A binder for this site on a phosphodiesterase from Mycobacteriales faces a mixed chemical problem. Short strands and loops present greasy side chains next to charged groups and exposed backbone, so a small helical protein must cover the former without stranding the latter. Every structure and binding outcome here is a prediction, with no laboratory measurement behind it.

The target sequence is: MSDKTTGQARPLIGYVTHEIAPQITPAPIGRAWMSEMRQGWPHRCLPMLIANQSGWEVRNRNAFTATWMGGDDRTNLMIAPDTRESGQFLPSSHFGYGILTWHLPMLFRTPPGYNLLVRGPANHPKDAISPLEGIVETDWSSSSFSMNWKFTREFMPVRFEVDEPICMIVPQRRAELEEFAPELRPIESDEELHRKHEFFLGSRGALGREQEAADGATGERVPWQGDYTRGRHSDGESGADDHQTRRRLRPFAAPQPEHRD

The starting binder is: MDFREVLELLEEALERAENGEELARVFRDAFRIYRNPDASSDDRDRARDIMKRVLQQAAEIDPDEALRILQLARDI

Here is the predicted structure of the unmutated complex.
Amino acid sequence: MSDKTTGQARPLIGYVTHEIAPQITPAPIGRAWMSEMRQGWPHRCLPMLIANQSGWEVRNRNAFTATWMGGDDRTNLMIAPDTRESGQFLPSSHFGYGILTWHLPMLFRTPPGYNLLVRGPANHPKDAISPLEGIVETDWSSSSFSMNWKFTREFMPVRFEVDEPICMIVPQRRAELEEFAPELRPIESDEELHRKHEFFLGSRGALGREQEAADGATGERVPWQGDYTRGRHSDGESGADDHQTRRRLRPFAAPQPEHRD
Amino acid sequence: MDFREVLELLEEALERAENGEELARVFRDAFRIYRNPDASSDDRDRARDIMKRVLQQAAEIDPDEALRILQLARDI
Repeated sequence: MSDKTTGQARPLIGYVTHEIAPQITPAPIGRAWMSEMRQGWPHRCLPMLIANQSGWEVRNRNAFTATWMGGDDRTNLMIAPDTRESGQFLPSSHFGYGILTWHLPMLFRTPPGYNLLVRGPANHPKDAISPLEGIVETDWSSSSFSMNWKFTREFMPVRFEVDEPICMIVPQRRAELEEFAPELRPIESDEELHRKHEFFLGSRGALGREQEAADGATGERVPWQGDYTRGRHSDGESGADDHQTRRRLRPFAAPQPEHRD
Repeated sequence: MDFREVLELLEEALERAENGEELARVFRDAFRIYRNPDASSDDRDRARDIMKRVLQQAAEIDPDEALRILQLARDI
């Protein structure tokens, strides 16, 4: 890992507007469901691991179960918290339409020219409900922070646990996407790329045959094609000098507000 | 049979319901109408309203009662 910020990082500031603040931390690399899969194979997918860590997660503070009863009316969403005490972190049916909304007591500021993508937690599949996304111009907007999830099935109770991630925030430079000039080309238009890709395909086939020969009947660990993880082409040529095998996002530097004590 | 008349009977049963078992029966019967492909939009809305009221009343008794009713409905 290389820190090139020369002693001045870009500020990402969370202003807590109430006595109790939600927990917000760098997104972890692992997921429970990934560990539960046979041989933990998802943990060998570097692209997923990088995606897992590419933001800060806000976590649910009060456990509850919510159910959408169909239709558009705000009252068609029942929210049943485990504790009867109301909390400012409990979601509500603010919009109707089966949309569950957290109104979090936070306001974010990004540097001039940066937006904040507010999205669902990366690689956190959840049944019967899906997170919605928004991009906010947080370098100037004074709007309250909120997170929305849209139910996709009627009459199916959905549980949110304490500390379950409910959103991920990701700073993004405004208008950066518009700087790209996308183009479609046949692979044959780039002979070197085509050759490397064919080498890659052949290399995967050979690895599969070696695996079968090496395993015999033992069932020992299967060699995994790790070239991308090592930052290399299949032919052994190096990829990028700044290849990442994990992200090391900075935690929010100050302690949570005093009510945390 | 006219769904309107059944829905009216279910609304009356809801007013008289005194326990979770009676609430569950009202919910189940309203849900059957709600899922019936022949039900009109108005019939579906009315059935949904009955189910909402059942769940609200069940939760007043015990939040776990509303969840139990929902679980039973998934078996329908």

Each variant is built on and compared with the reference, the best design so far. Replacements are always in the binder.

Problem: In F31L/R48Q/P63D/L70F, Phe31 starts against the target's Phe155, Arg48 hydrogen-bonds to its Met69 backbone, Leu70 covers its Thr67, Phe155 and Pro157, and Pro63 has no steady partner. What happens?

Solution: Predicted binding is greatly reduced, and no reliable pose emerges. Shortening Arg48 or enlarging Leu70 could be responsible, but the replacements cannot be separated.

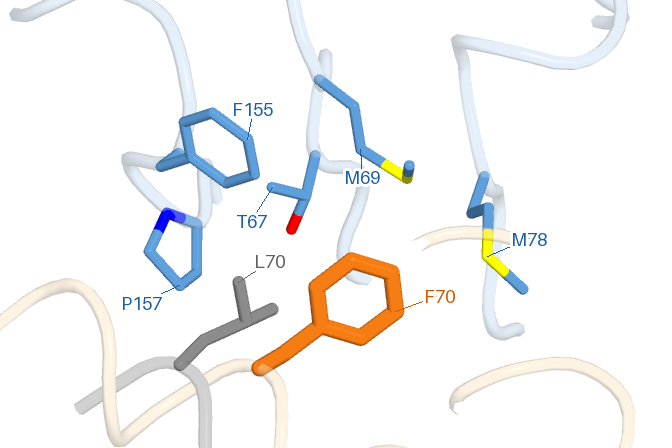
L70F near the target's Thr67, Phe155 and Pro157, with the old side chain gray, the new one orange and target residues blue. Dashes in these pictures mark polar contacts in a single prediction; the text counts only contacts that most of the models share.

Problem: Binder Met51 rests on the target's Phe155, while Glu22 lies outside the interface. How does E22Q/M51A fare?

Solution: It ranks higher and becomes the reference. Ala51 still reaches Phe155, although binder Tyr34 stops packing against the target's Glu154. A methyl group may suffice in this space, though Gln22 could also contribute.

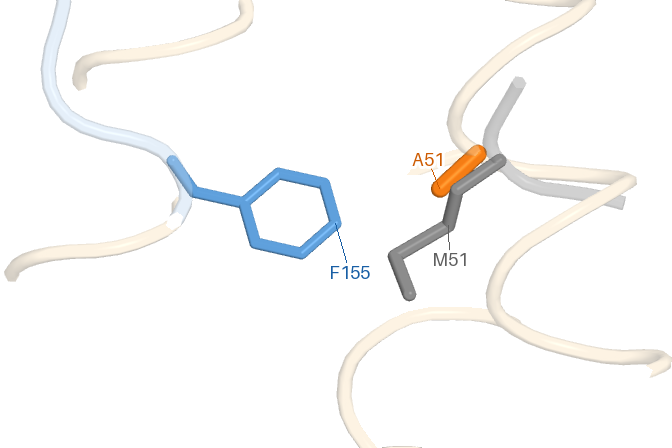
M51A beside the target's Phe155.

Problem: A51R/K52E/L70Y/A73V alters Ala51, Leu70 and Ala73, all near the target's Phe155, and Lys52, which hydrogen-bonds to its Thr75 and Asn76. What is the effect?

Solution: The set is predicted to be strongly deleterious, leaving no trustworthy pose. Glutamate cannot donate hydrogen bonds as lysine does, and three larger side chains may crowd Phe155.

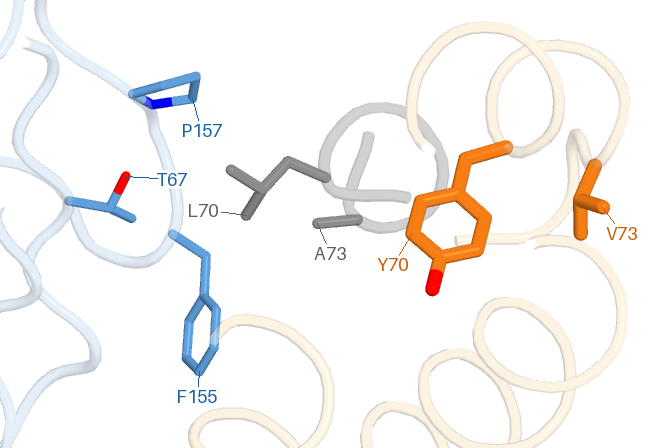
L70Y and A73V with the target's Thr67, Phe155 and Pro157.

Problem: What comes of F31L/L72S, where Phe31 contacts the target's Phe155 and Leu72 has no lasting partner?

Solution: Predicted binding is improved, and both replacements are kept. Leu31 still meets Phe155, binder Tyr34 again packs against the target's Glu154, and binder Arg35 bonds to that glutamate's backbone. The smaller leucine may let its helix settle closer, so the first variant's loss probably came from its other replacements.

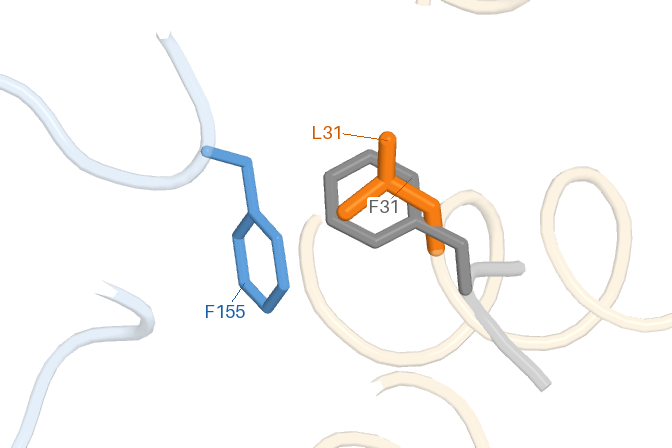
F31L beside the target's Phe155.

Problem: Ala51, Leu55 and Leu67 touch the target's Phe155, Met78 and Pro157 respectively, and Leu70 spans its Thr67, Phe155 and Pro157. Where does A51Y/L55I/L67A/L70E rank?

Solution: It ranks far lower and cannot be placed with confidence. Burying glutamate among nonpolar groups is probably costly, as is fitting tyrosine into an alanine's space.

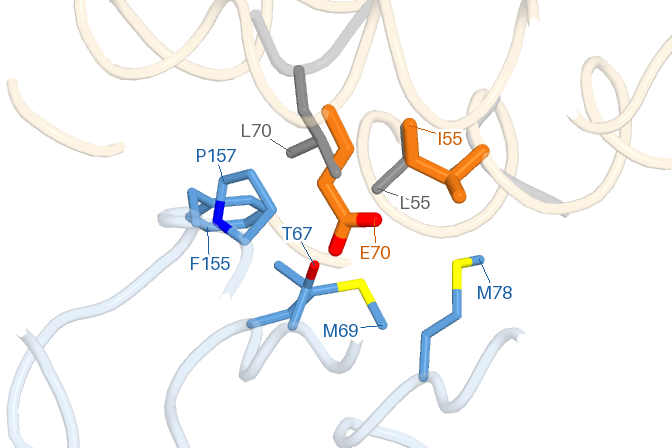
L70E and L55I with the target's Thr67, Met78, Phe155 and Pro157.

Problem: Tyr34 hydrogen-bonds to the target's Glu154 and leans on its Phe155. Leu55 and, faintly, Gln56 touch its Met78, while Pro63 grazes its Arg84. What does Y34D/L55M/Q56L/P63D do?

Solution: Predicted affinity is much lower, and the pose is uncertain. One plausible cause is Asp34, which removes a ring and brings negative charge toward Glu154.

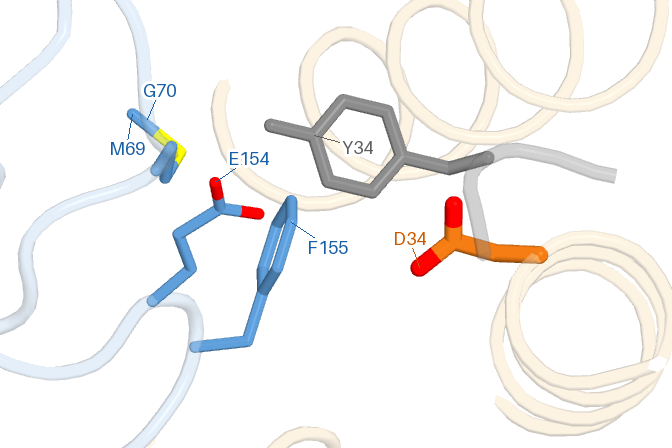
Y34D near the target's Glu154 and Phe155.

Problem: N36D/L67I changes a loop asparagine away from the target and a leucine lying on the target's Pro157. Does it matter?

Solution: Predicted binding is essentially unchanged, so the reference stands. Ile67 contacts the target's Thr65 instead of Pro157, apparently an even trade.

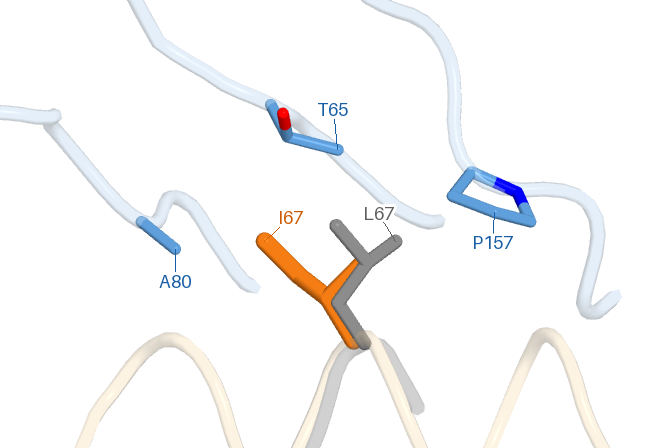
L67I among the target's Thr65, Ala80 and Pro157.

Problem: Leu55 sits on the target's Met78, Gln56 brushes it, and Glu15 and Arg25 make no steady target contact. How does E15A/R25N/L55V/Q56N compare?

Solution: It ranks lower. Val55 keeps Met78, but binder Arg35 loses its backbone bond, and binder Leu67 and Leu70 let go of the target's Pro157 and Phe155 respectively. Those losses may explain the drop without showing which replacement causes it.

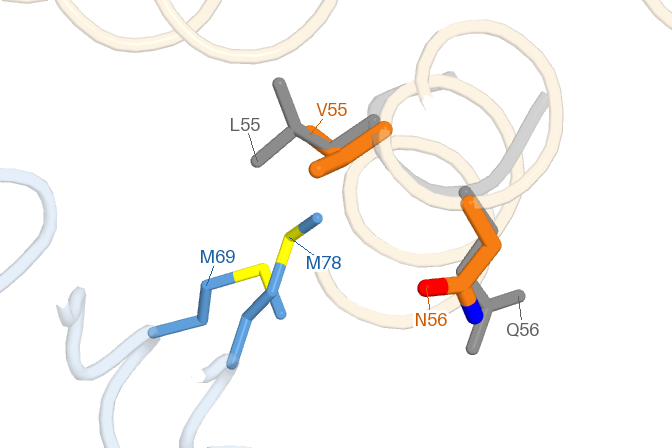
L55V and Q56N with the target's Met69 and Met78.

Problem: Arg35 and Arg48 hydrogen-bond to the target's backbone at Glu154 and Met69 respectively. What follows from R35M/R48M?

Solution: Predicted binding is sharply reduced, with no dependable pose. Methionine offers a long nonpolar chain but no hydrogen-bond donor, suggesting that at least one arginine's polar tip matters.

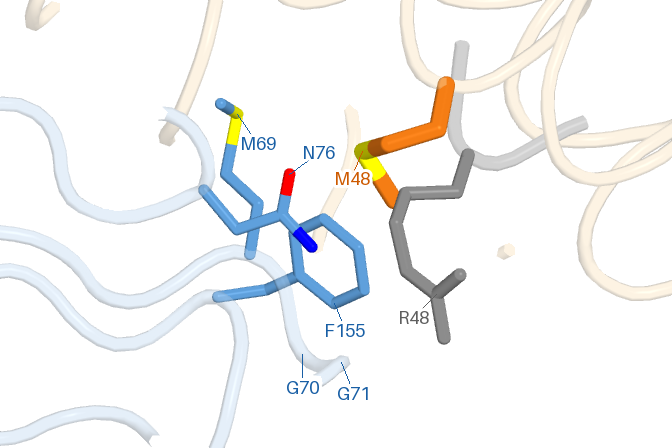
R48M near the target's Met69, Gly70 and Asn76.

Problem: In F27Y/L67I/Q71N/R74L, Phe27 starts on the target's Phe155 and Leu67 on its Pro157, while Gln71 and Arg74 lack steady partners. What results?

Solution: The combination is predicted to be beneficial and is carried forward. Tyr27 keeps Phe155, Ile67 meets the target's Thr65 and Ala80, Asn71 skims Pro157, and Leu74 covers the target's Met156 and Pro157. Leu74 may supply the nonpolar cover that Ile67 gives up, though its contribution is not isolated.

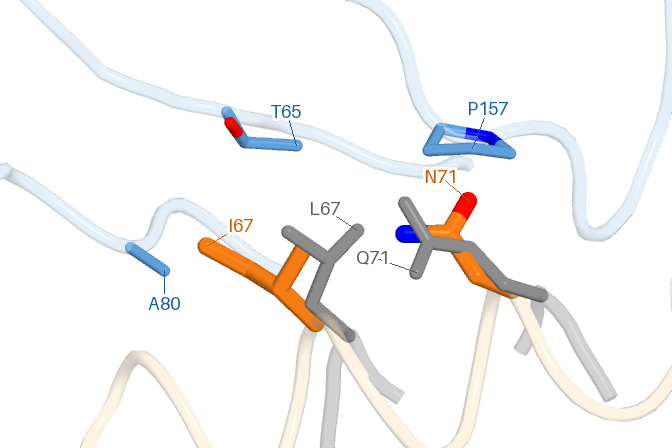
L67I and Q71N with the target's Thr65, Ala80 and Pro157.

Problem: Arg48 bonds to the target's Met69 backbone, Leu55 also contacts Met69, and Leu70 and Leu74 share the target's Pro157. How does R48V/L55I/L70A/L74I perform?

Solution: Predicted affinity falls steeply. Val48 and Ile55 now touch the target's Phe155 and Met78 respectively, Ile74 keeps the old contacts, and Ala70 retains only Pro157. The missing backbone bond and thinner packing at position 70 are likely causes.

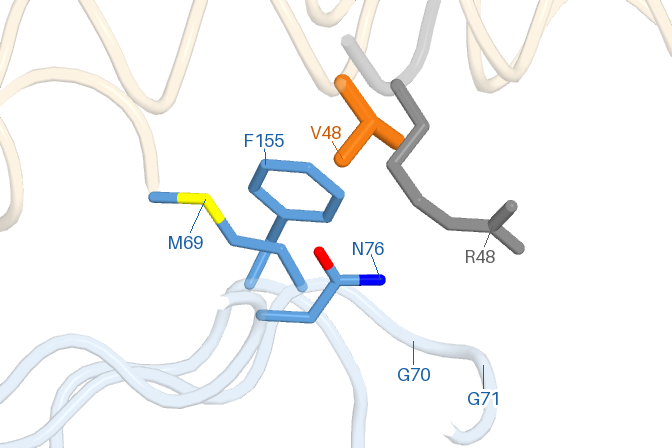
R48V with the target's Met69, Gly70 and Phe155.

Problem: Lys52 hydrogen-bonds to the target's Thr75 and Asn76, and Ile67 lies against its Thr65 and Ala80. What is expected of K52Y/I67N?

Solution: The pair is predicted to be highly deleterious, and no convincing pose remains. A rigid tyrosine probably cannot reproduce lysine's bonds, while asparagine makes a nonpolar contact polar.

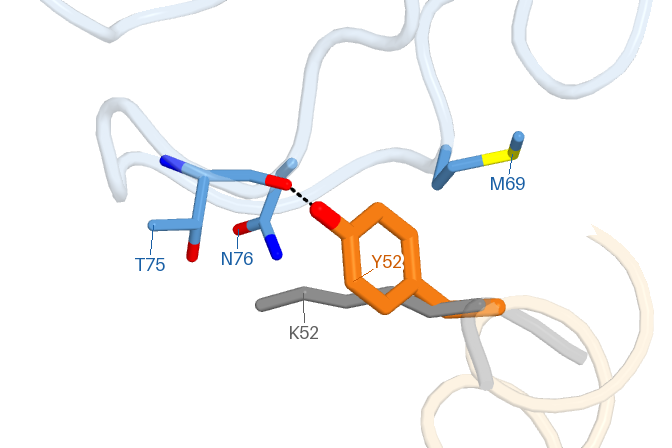
K52Y near the target's Met69, Thr75 and Asn76.

Problem: Leu31 touches the target's Phe155, Leu55 its Met69 and Gln56 just the edge of its Thr75, while Ala59 has no steady contact. What about L31F/L55E/Q56N/A59S?

Solution: This variant ranks much lower, and its placement is unresolved. Glu55 would press a charge against methionine, and Phe31 undoes part of an earlier favorable pair, so either may be at fault.

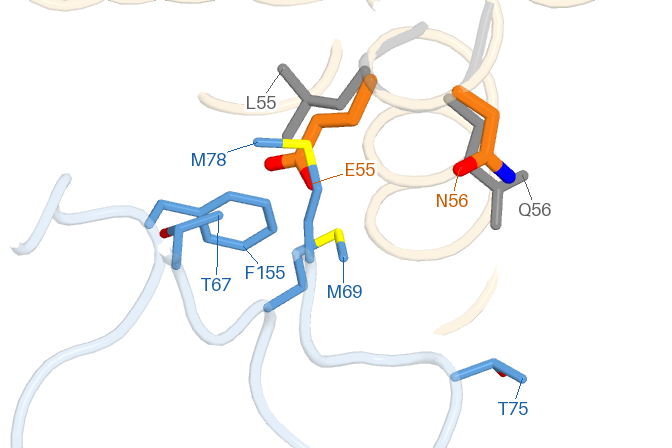
L55E and Q56N with the target's Met69, Thr75 and Met78.

Problem: Y34L/L70F exchanges the tyrosine bonded to the target's Glu154 and the leucine on its Thr67, Phe155 and Pro157. How does the complex respond?

Solution: Predicted binding is greatly reduced, and the binder shifts. Leu34 keeps Phe155 but loses Glu154, Phe70 moves toward the target's Thr65, Met78 and Ala80, and binder Lys52 releases the target's Thr75. A new salt bridge from binder Arg48 to Glu154 apparently cannot compensate.

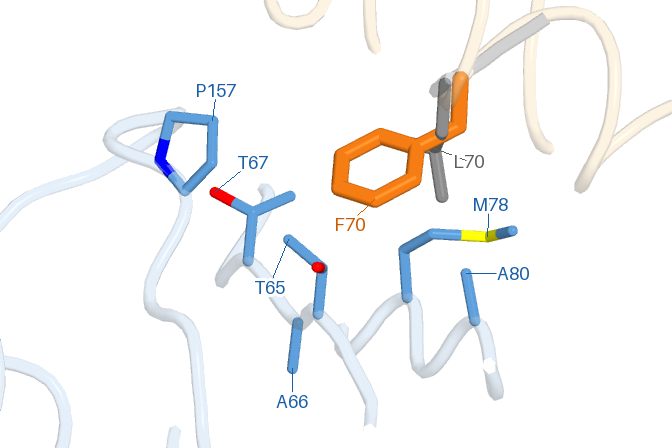
L70F with the target's Thr65, Thr67, Met78 and Ala80.

Problem: Of the residues altered in V26I/A39S/V54A/L55V, only Leu55 steadily touches the target, at Met69. Where does this variant land?

Solution: It ranks higher and is adopted as the reference. Val55 moves to the target's Met78, binder Tyr27 reaches Met69, and binder Tyr34 gains a bond to the Met69 backbone, though some packing on the target's Met156 and Pro157 is lost. A closer fit around Met69 may explain the gain. Since L55V also appeared in a lower-ranking variant, its surroundings seem to matter.

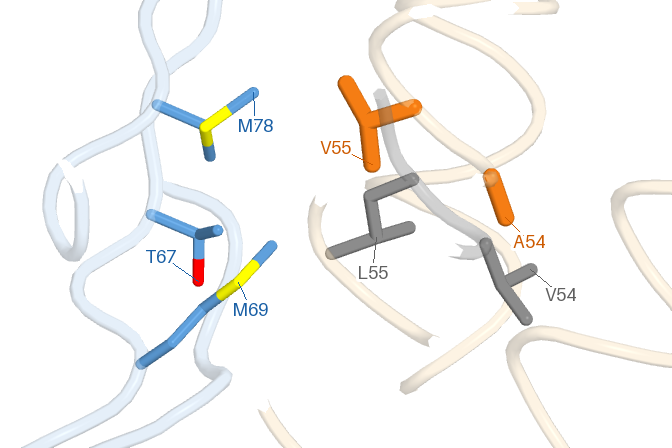
L55V and V54A with the target's Thr67, Met69 and Met78.

Problem: Tyr34 now bonds to both the target's Glu154 and its Met69 backbone. Ala59 makes a backbone bond to its Arg84, Glu60 grazes that arginine, and Leu74 covers its Pro157. What does Y34H/A59S/E60Y/L74E bring?

Solution: Predicted affinity is far lower, and the pose moves. His34 keeps the Glu154 bond but not the one to Met69, and the other three new residues hold no steady target contact. Histidine may be too short to bridge, and glutamate is a poor partner for proline.

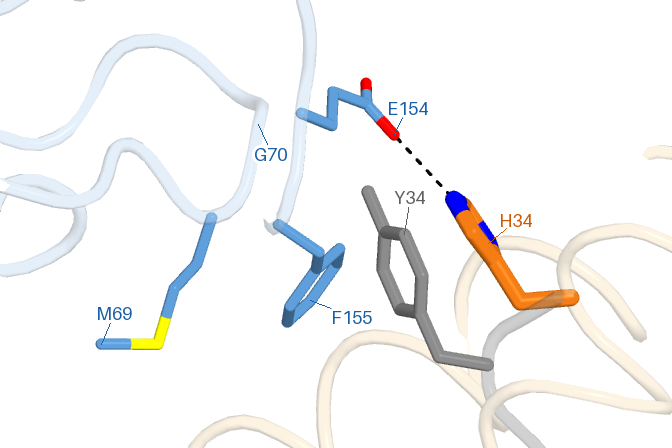
Y34H with the target's Met69, Glu154 and Phe155.

Problem: L9Q/Y34W/A59G/E65I replaces the bridging Tyr34, the Ala59 bonded to the target's Arg84, and two residues outside the interface. What is the verdict?

Solution: Predicted binding is reduced. Gly59 preserves the backbone bond, while Trp34 packs against the target's Glu154 and Phe155 but forms neither of tyrosine's hydrogen bonds. This suggests that a ring alone is not enough.

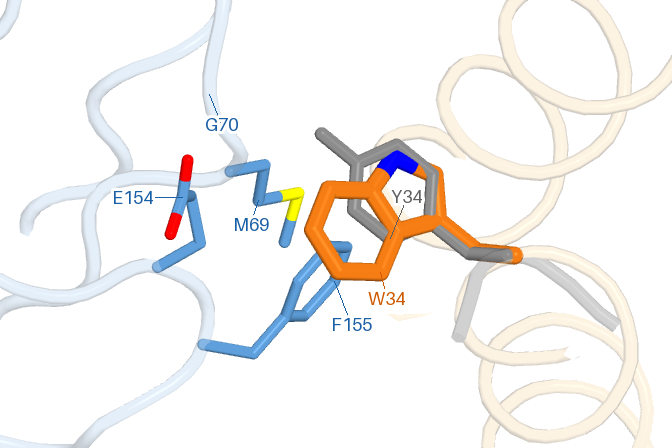
Y34W with the target's Met69, Glu154 and Phe155.

Problem: Leu31 and Tyr34 flank the target's Phe155, Asp64 lightly touches its Asp82, and Ile67 sits on its Thr65, Ala80 and Asp82. How does L31F/Y34N/D64Y/I67Y rank?

Solution: It ranks far lower, without a credible pose. Asn34 is probably too short for tyrosine's bonds, and the new rings at 31 and 67 may crowd the interface.

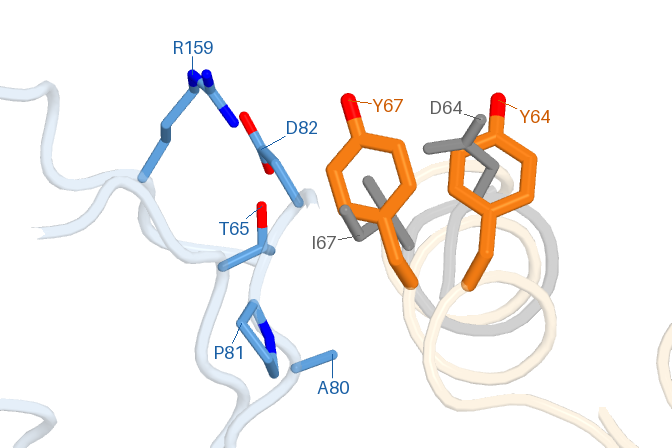
I67Y and D64Y with the target's Thr65, Ala80 and Asp82.

The best design overall is the reference reached with V26I/A39S/V54A/L55V, which also carries E22Q/M51A, F31L/L72S and F27Y/L67I/Q71N/R74L. It ranks far higher than the start, and its predicted interface is confident.

Its sequence is: MDFREVLELLEEALERAENGEQLARIYRDALRIYRNPDSSSDDRDRARDIAKRAVQQAAEIDPDEAIRILNSALDI

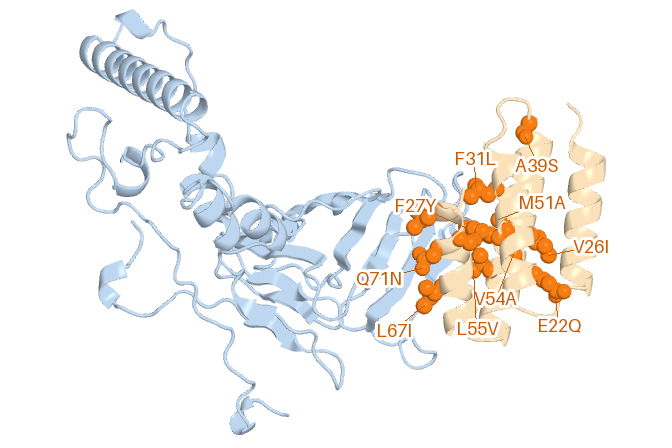
The final complex, with the target pale blue, the binder pale orange and side chains that differ from the start as orange spheres.

The predictions favor a close nonpolar fit around the target's Phe155 and Met69, supplied by an aromatic ring at binder position 27, leucine at 31 and a small alanine at 51. They also favor three hydrogen-bonding binder residues: Tyr34 bridging the target's Glu154 and Met69 backbone, Arg48 reaching that same backbone, and Lys52 holding the target's Thr75 and Asn76.

Aliphatic binder side chains complete the surface, with Val55 on the target's Met78, Ile67 and Leu70 around its Thr65, and Leu74 on its Pro157. Every variant replacing Tyr34, Arg48, Lys52 or Leu70 ranks lower, although each includes other replacements. The predictions argue against losing those residues, adding bulk at 51, or putting negative charge at 55, 70 or 74.